The surface this binder covers on its target, a DUF1801 domain-containing protein, is a patch of strands bordered by loops and parts of helices. All structures and binding outcomes here are predictions from modelled interfaces, not measurements.

Target sequence: MTAEVDAYLAKLPENARATLEILRKTIRAVAPDATETISYGVPGFKLKRPLVSYGAARNHCALYVMSPAVMEALADELRGYDTSKGTVRFPIDQPLPAELVKKLVQRRIAETEAAT

Starting binder, 93 residues: GLVNAKGFSAEQFEIQAEIILNQINNESKEELLQAARNLGEYLLKELKEAGEKNPEKIAYLFIKKAEKEIESGKIKTKKDLYKFVYRNVIKAQ

Predicted complex (target, then binder):
Amino acid sequence: MTAEVDAYLAKLPENARATLEILRKTIRAVAPDATETISYGVPGFKLKRPLVSYGAARNHCALYVMSPAVMEALADELRGYDTSKGTVRFPIDQPLPAELVKKLVQRRIAETEAAT
Amino acid sequence: GLVNAKGFSAEQFEIQAEIILNQINNESKEELLQAARNLGEYLLKELKEAGEKNPEKIAYLFIKKAEKEIESGKIKTKKDLYKFVYRNVIKAQ
């Protein structure tokens, strides 16, 4: 799956690719045991269960947390970002801060582990 | 509607559908068709987890209906495809 994620990123414009490589590196550091996936055309990370996905859209990059509960728990830290029930959007040239990414992913790990 | 499984979460399906639809950048027929197939694959997974009797048949019919509407031009945009999802999966709940 890592090679398929590499292929996805290689097709992006250079700025989007660089921004998502930063995100990818940060997620990998927080969840070193997670495997990379392509699910339904979207790159992501999985332990026993899917953790997060991410990608580039036309006008932004996104981190897909896929959990309204995690988004609500970190609502204060997410203030100022363009969000929906399970998605954090950010400008193509403005990577999410590493500390915010770590908090989101750590809560997803805890949530998915509690479900097992 | 296409979906009758009691364990099926319309909210979770809508969250994942947004992710899939976000991959549509140029609204080409090819992108719309690929998104429709990805939506159908996710629908299949969720129907199986929800205990649906005929998950493969339902997902197949969903995909074929979406493909027909894309090919005929009824679905031309990301918004059109979202309305299709809402009509056939979300509202049917």

The binder's first helix lies across target V42, Y64 and M66, the following loop meets target R58, and its second helix rests against target Y40. Each step makes substitutions in the reference, the best design so far, and is compared with it.

## Step 1: position 45

Q: What does K45D do in the binder's second helix?

A: Predicted affinity is higher, and this design becomes the reference. The lysine only grazes target Y40, whereas aspartate lies against it and forms a hydrogen bond. A short carboxylate probably suits the tyrosine's hydroxyl. Binder Q16 also gains contact with Y40.

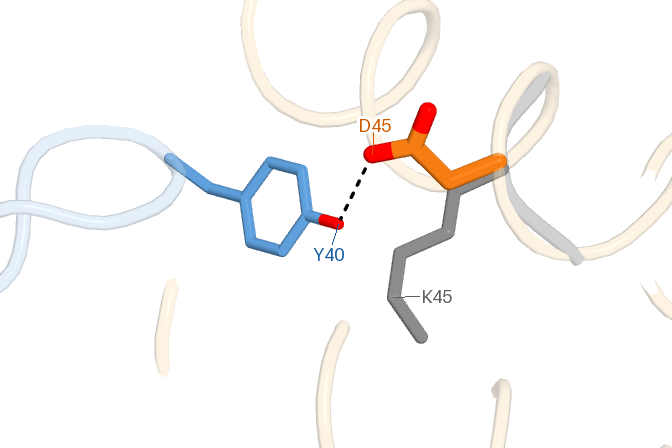
K45D beside target Y40, with the old side chain gray, the new one orange and target residues blue. Dashes in these pictures mark polar contacts in a single prediction; the text counts only contacts that most of the models share.

## Step 2: positions 11 and 22

Q: How do E11V and N22K fare in the first helix?

A: The variant is predicted to bind far more weakly. E11 loses its salt bridge to target K85, and position 22 its hydrogen bonds to target H60 and Y64. Neither replacement finds a lasting partner, and binder E18 and N25 each lose a contact. Either substitution could be responsible.

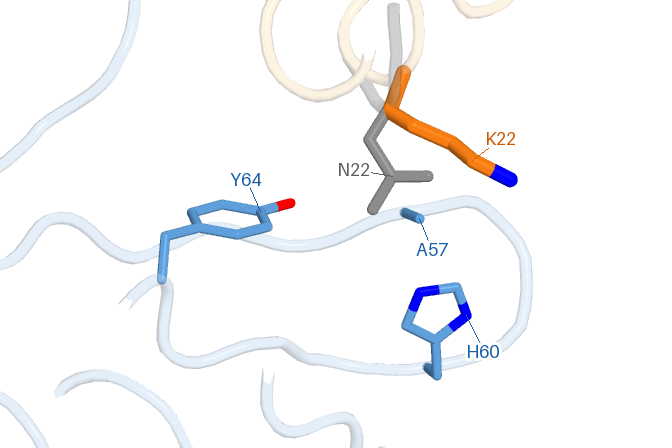
N22K with target A57, H60 and Y64.

## Step 3: positions 15 and 18

Q: What follows from I15T and E18W, a helical turn apart?

A: Predicted affinity is much lower. I15 rests against target P68 and K85, while E18 hydrogen-bonds to target S84 and T87 and pairs with R89. The replacements keep none of this. Threonine offers less nonpolar surface and tryptophan has no charge, so both plausibly contribute.

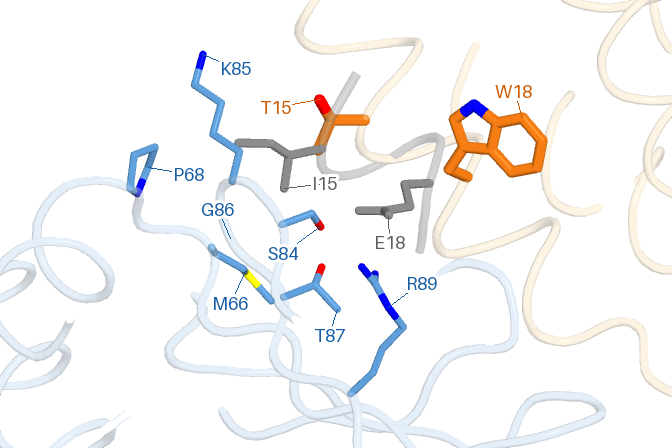
I15T and E18W with target M66, P68, S84, K85, T87 and R89.

## Step 4: positions 12, 23 and 25

Q: What about Q12K and Q23M in the first helix, with N25F in the following loop?

A: Predicted affinity is about the same, so the reference stays. Position 12 loses only glancing contacts. M23 trades a hydrogen bond to target Y8 for packing against Y8, V42 and G55. F25 trades hydrogen bonds to target R58 for contact with P13 and A56 through R58. The added packing may offset the lost bonds.

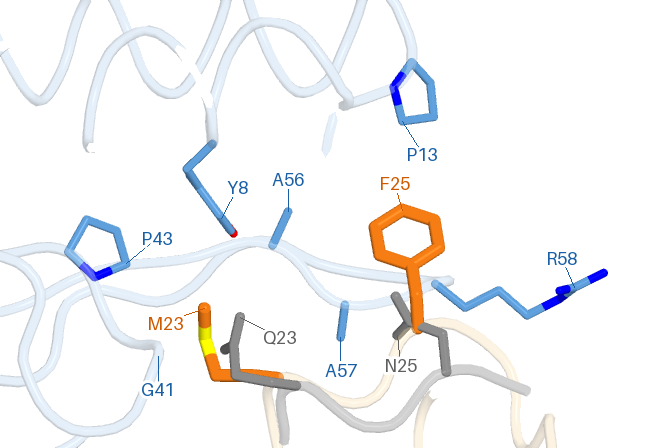
Q23M and N25F with target Y8, P13, A56, A57 and R58.

## Step 5: position 12

Q: What happens with Q12W alone?

A: Binding is predicted to be far weaker. Glutamine only brushes target M66 and P68, and tryptophan settles against M66. These contacts do not explain the drop, though the large ring may be hard to accommodate.

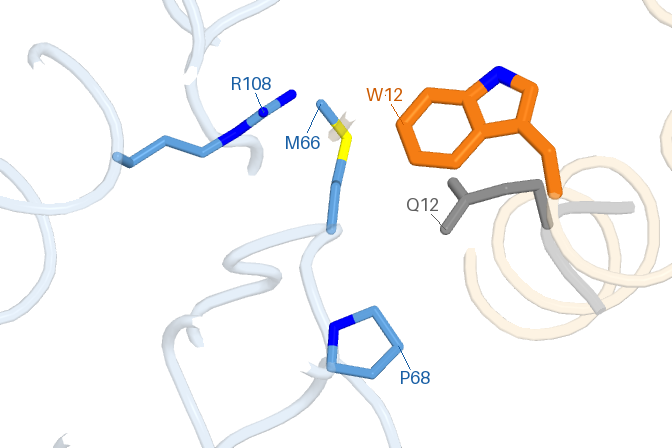
Q12W with target M66, P68 and R108.

## Step 6: position 22

Q: How does N22I change things?

A: Predicted affinity is much lower. Isoleucine touches target A57 and Y64 but cannot make asparagine's hydrogen bonds to H60 and Y64. This lone substitution suggests that nonpolar contact is a poor replacement for a polar partner here.

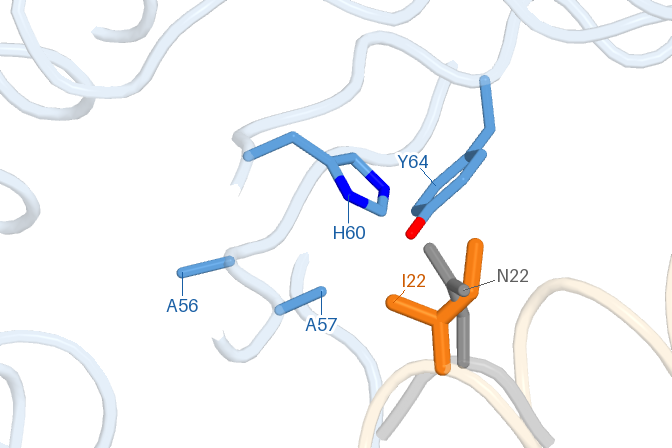
N22I with target A56, A57, H60 and Y64.

## Step 7: positions 16 and 23

Q: What comes of Q16E and Q23N in the first helix?

A: The pair is predicted to bind more weakly. E16 still touches target Y40, and N23 keeps glutamine's contacts with target Y8 and V42 while adding a hydrogen bond to Y64. The contacts leave the loss unexplained, and neither substitution is tested alone.

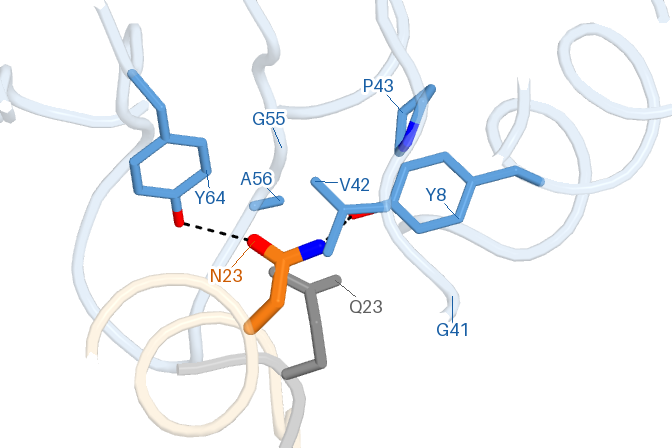
Q23N with target Y8, V42 and Y64.

## Step 8: positions 38 and 41

Q: How do N38Y and E41Q fare in the second helix?

A: This design is predicted to bind more tightly and becomes the reference. Y38 gives up asparagine's hydrogen bond to the backbone of target Y40 but lies against both Y40 and G41. Q41 touches Y40 as glutamate does. A broader aromatic surface, the removed charge or both may help.

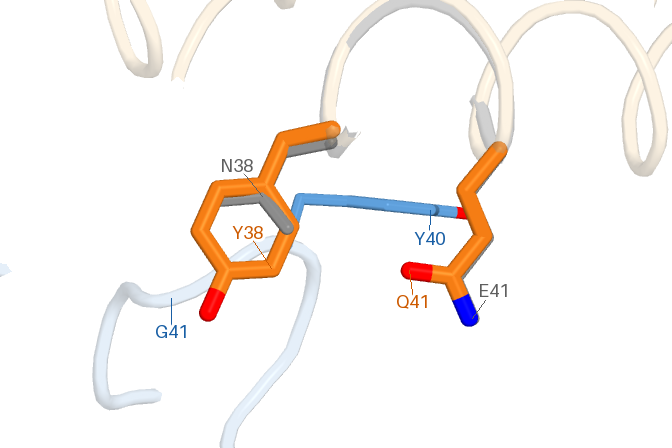
N38Y and E41Q with target Y40 and G41.

## Step 9: positions 22, 41 and 45

Q: What is the result of N22D, Q41A and D45S across both helices?

A: Predicted affinity hardly changes, and the reference stands. D22 keeps the hydrogen bonds to target H60 and Y64 and adds a salt bridge to R89. A41 still touches target Y40, but S45 loses the hydrogen bond to it. A gain at one site may cancel a loss at the other.

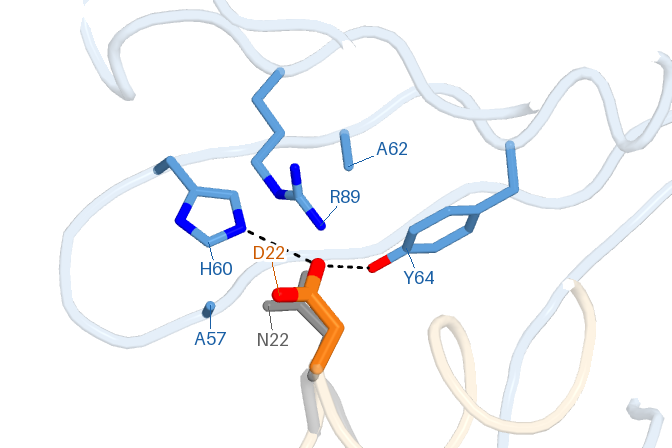
N22D with target H60, Y64 and R89.

## Step 10: positions 18, 41 and 49

Q: What about E18Y in the first helix, with Q41F and E49G in the second?

A: Predicted affinity is far lower, and the binder cannot be placed reliably, so its new contacts are unknown. Removing E18's links to target S84, T87 and R89 is a plausible cause, as in step 3. Yet F41 could disturb the fit at target Y40, and glycine could loosen the helix.

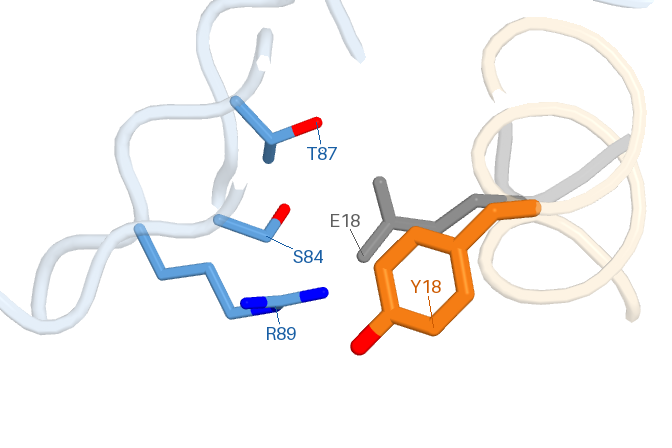
E18Y laid onto the earlier design's pose, with target S84, T87 and R89.

## Step 11: positions 6, 22 and 25

Q: What do N22D and the loop substitutions K6P and N25K do together?

A: Predicted affinity is higher, and all three pass into the reference. D22 keeps the hydrogen bond to target Y64, loses the one to H60 and touches A57. K25 hydrogen-bonds to the backbone of target A56 and lies along A57 and R58, while binder Q23 gains a bond to Y64. Position 6 has no lasting target contact either way. A closer fit to this target loop may help, but no substitution is isolated.

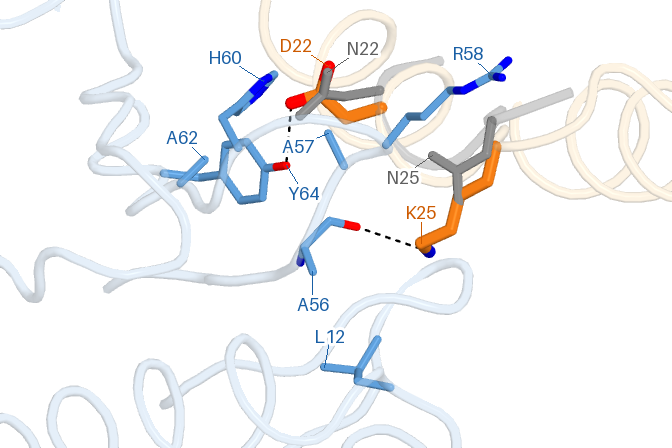
N22D and N25K with target A56, A57, R58, H60 and Y64.

## Step 12: positions 16, 29 and 71

Q: How do Q16M, K29A and E71K, in three different helices, compare?

A: Binding is predicted to be much the same, so none is kept. Methionine touches target Y40 as glutamine does, and positions 29 and 71 stay off the interface. Elsewhere, binder N26 gains a hydrogen bond to target R58, while binder I15 loses touch with target M66.

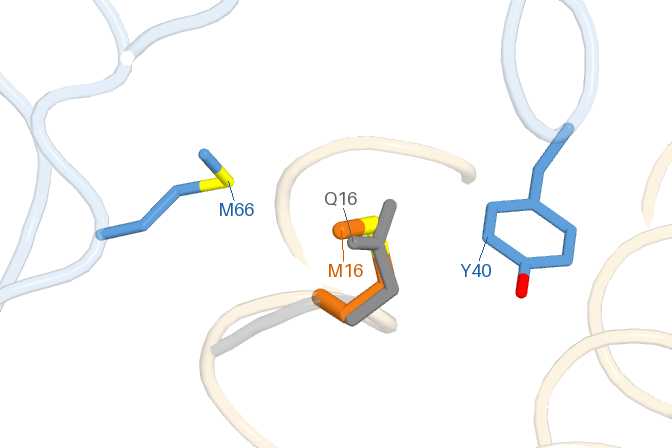
Q16M with target Y40 and M66.

## Step 13: positions 12 and 46

Q: What follows from Q12N in the first helix and E46Q in the second?

A: Predicted affinity is essentially unchanged. Neither position holds a lasting target contact before or after, which probably explains why these mild substitutions are tolerated.

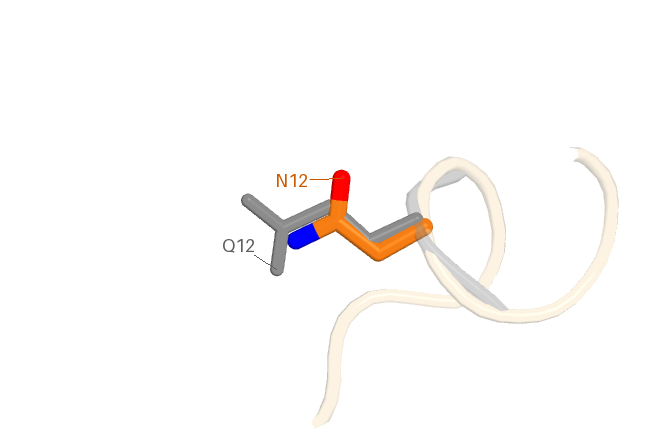
Q12N, with no target residue close enough to be drawn.

## Step 14: positions 19, 25 and 60

Q: What happens with I19V in the first helix, K25L in the loop and Y60K in the third helix?

A: The variant is predicted to bind more weakly. V19 keeps target V42 and Y64 but loses M66. L25 stays against target A57 and R58 but lacks lysine's hydrogen bond to A56. Binder position 60 is off the interface, though it could affect the fold. This step cannot separate the three.

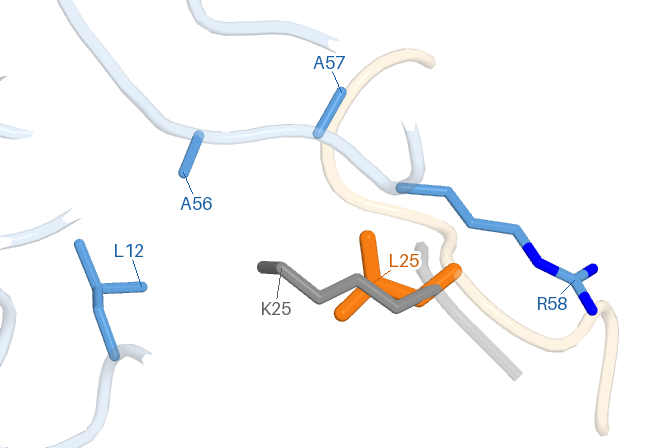
K25L with target L12, A56, A57 and R58.

## Step 15: position 46

Q: What does E46Q do by itself?

A: Predicted affinity holds level. Neither side chain engages the target steadily, so this charge appears dispensable.

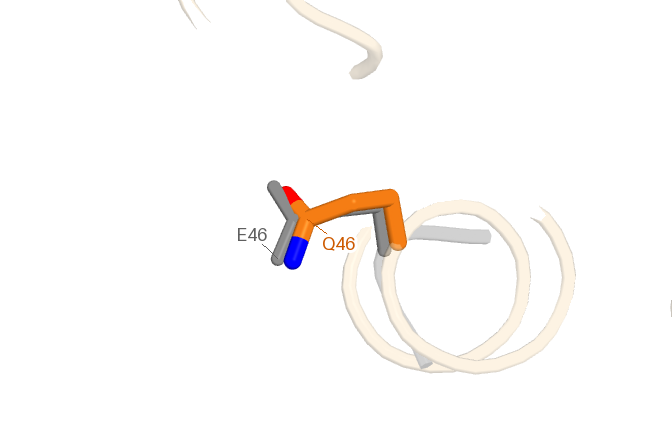
E46Q, with no target residue near enough to be drawn.

## Step 16: position 19

Q: And I19V by itself?

A: It is predicted to bind about as tightly as the reference. Valine reaches target V42, Y64 and M66 as isoleucine does, so the smaller nonpolar side chain seems sufficient. Step 14's loss therefore probably involves K25L, Y60K or the combination.

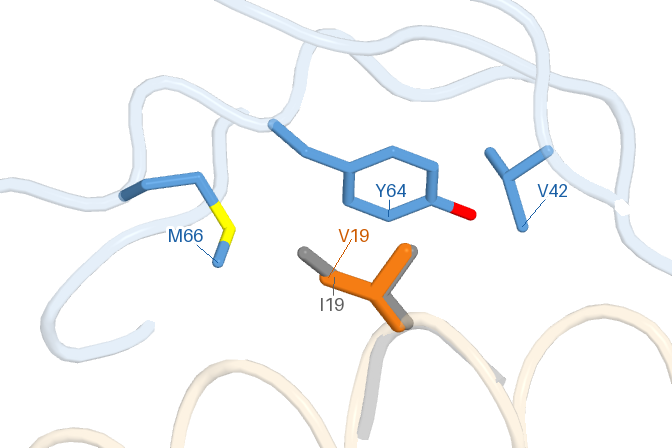
I19V with target V42, Y64 and M66.

## Step 17: positions 12, 16 and 19

Q: How do Q12N, Q16M and I19V behave together?

A: Predicted affinity stays about level. N12 remains off the interface, M16 only skims target Y40 and M66, and V19 keeps V42 and Y64 while losing M66. Slightly looser packing here seems tolerable.

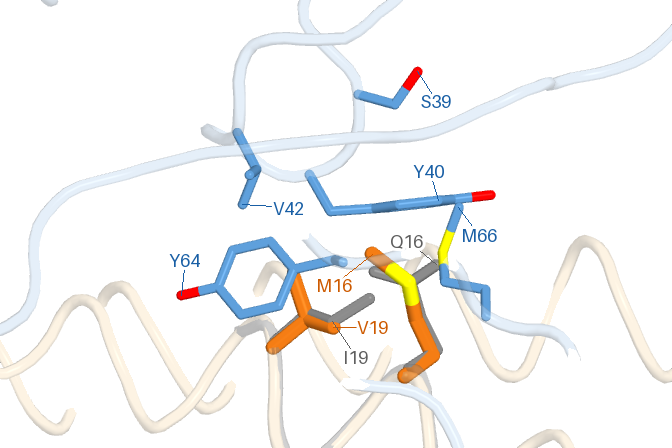
I19V and Q16M with target Y40, V42, Y64 and M66.

## Step 18: position 22

Q: What does D22E do at the end of the first helix?

A: Predicted affinity is similar, and the reference is unchanged. The longer glutamate keeps the hydrogen bond to target Y64, adds one to H60 and forms a salt bridge with R89. Contact with A57 goes, as does binder K25's bond to target A56, perhaps cancelling the gain.

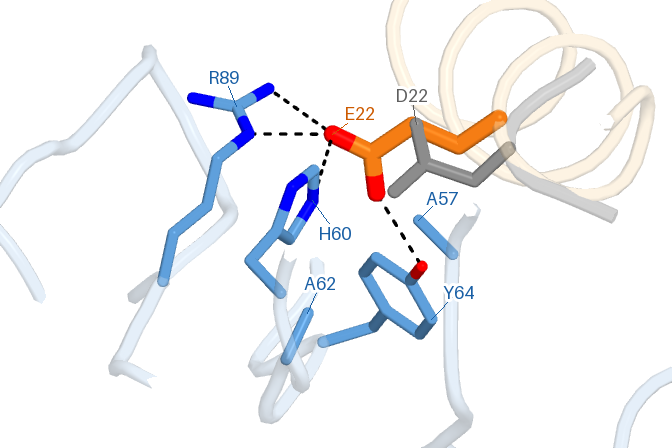
D22E with target A57, H60, Y64 and R89.

## The resulting design

The best design is the reference from step 11, carrying K6P, N22D, N25K, N38Y, E41Q and K45D. It is predicted to bind far more tightly than the start, with a confidently modelled interface.

Final sequence: GLVNAPGFSAEQFEIQAEIILDQIKNESKEELLQAARYLGQYLLDELKEAGEKNPEKIAYLFIKKAEKEIESGKIKTKKDLYKFVYRNVIKAQ

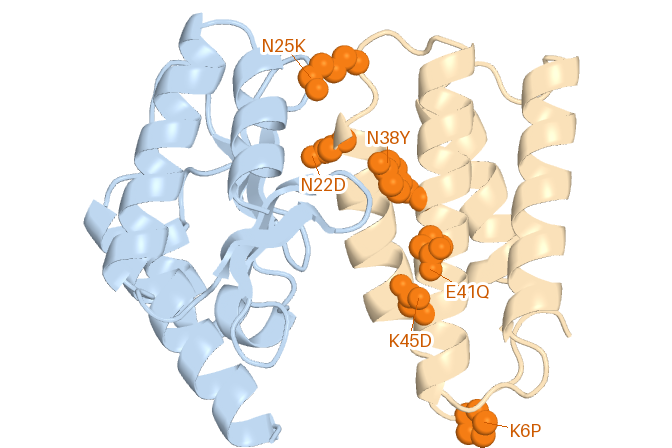
The whole final complex, with the target pale blue, the binder pale orange and side chains that differ from the start as orange spheres.

## What the predictions favor

Along the binder's first helix, the predictions favor nonpolar side chains at 15, against target P68 and K85, and at 19, where isoleucine or valine covers target V42, Y64 and M66. Glutamates at 11 and 18 complement target K85 and R89, although neither is tested alone. Position 22 suits a hydrogen-bond acceptor for target Y64: asparagine, aspartate or glutamate. Q23 links target Y8 and Y64, and K25 follows the target loop from A56 to R58.

Around target Y40, the predictions favor aspartate at binder 45, the clearest single gain, and tyrosine at 38 paired with glutamine at 41. Binder Q16, I20 and Y42 complete that contact.

The predictions argue against tryptophan at 12 and isoleucine at 22. With less certainty, since these come in combinations, they also disfavor lysine at 22, aromatic replacements for E18, and Q16E paired with Q23N.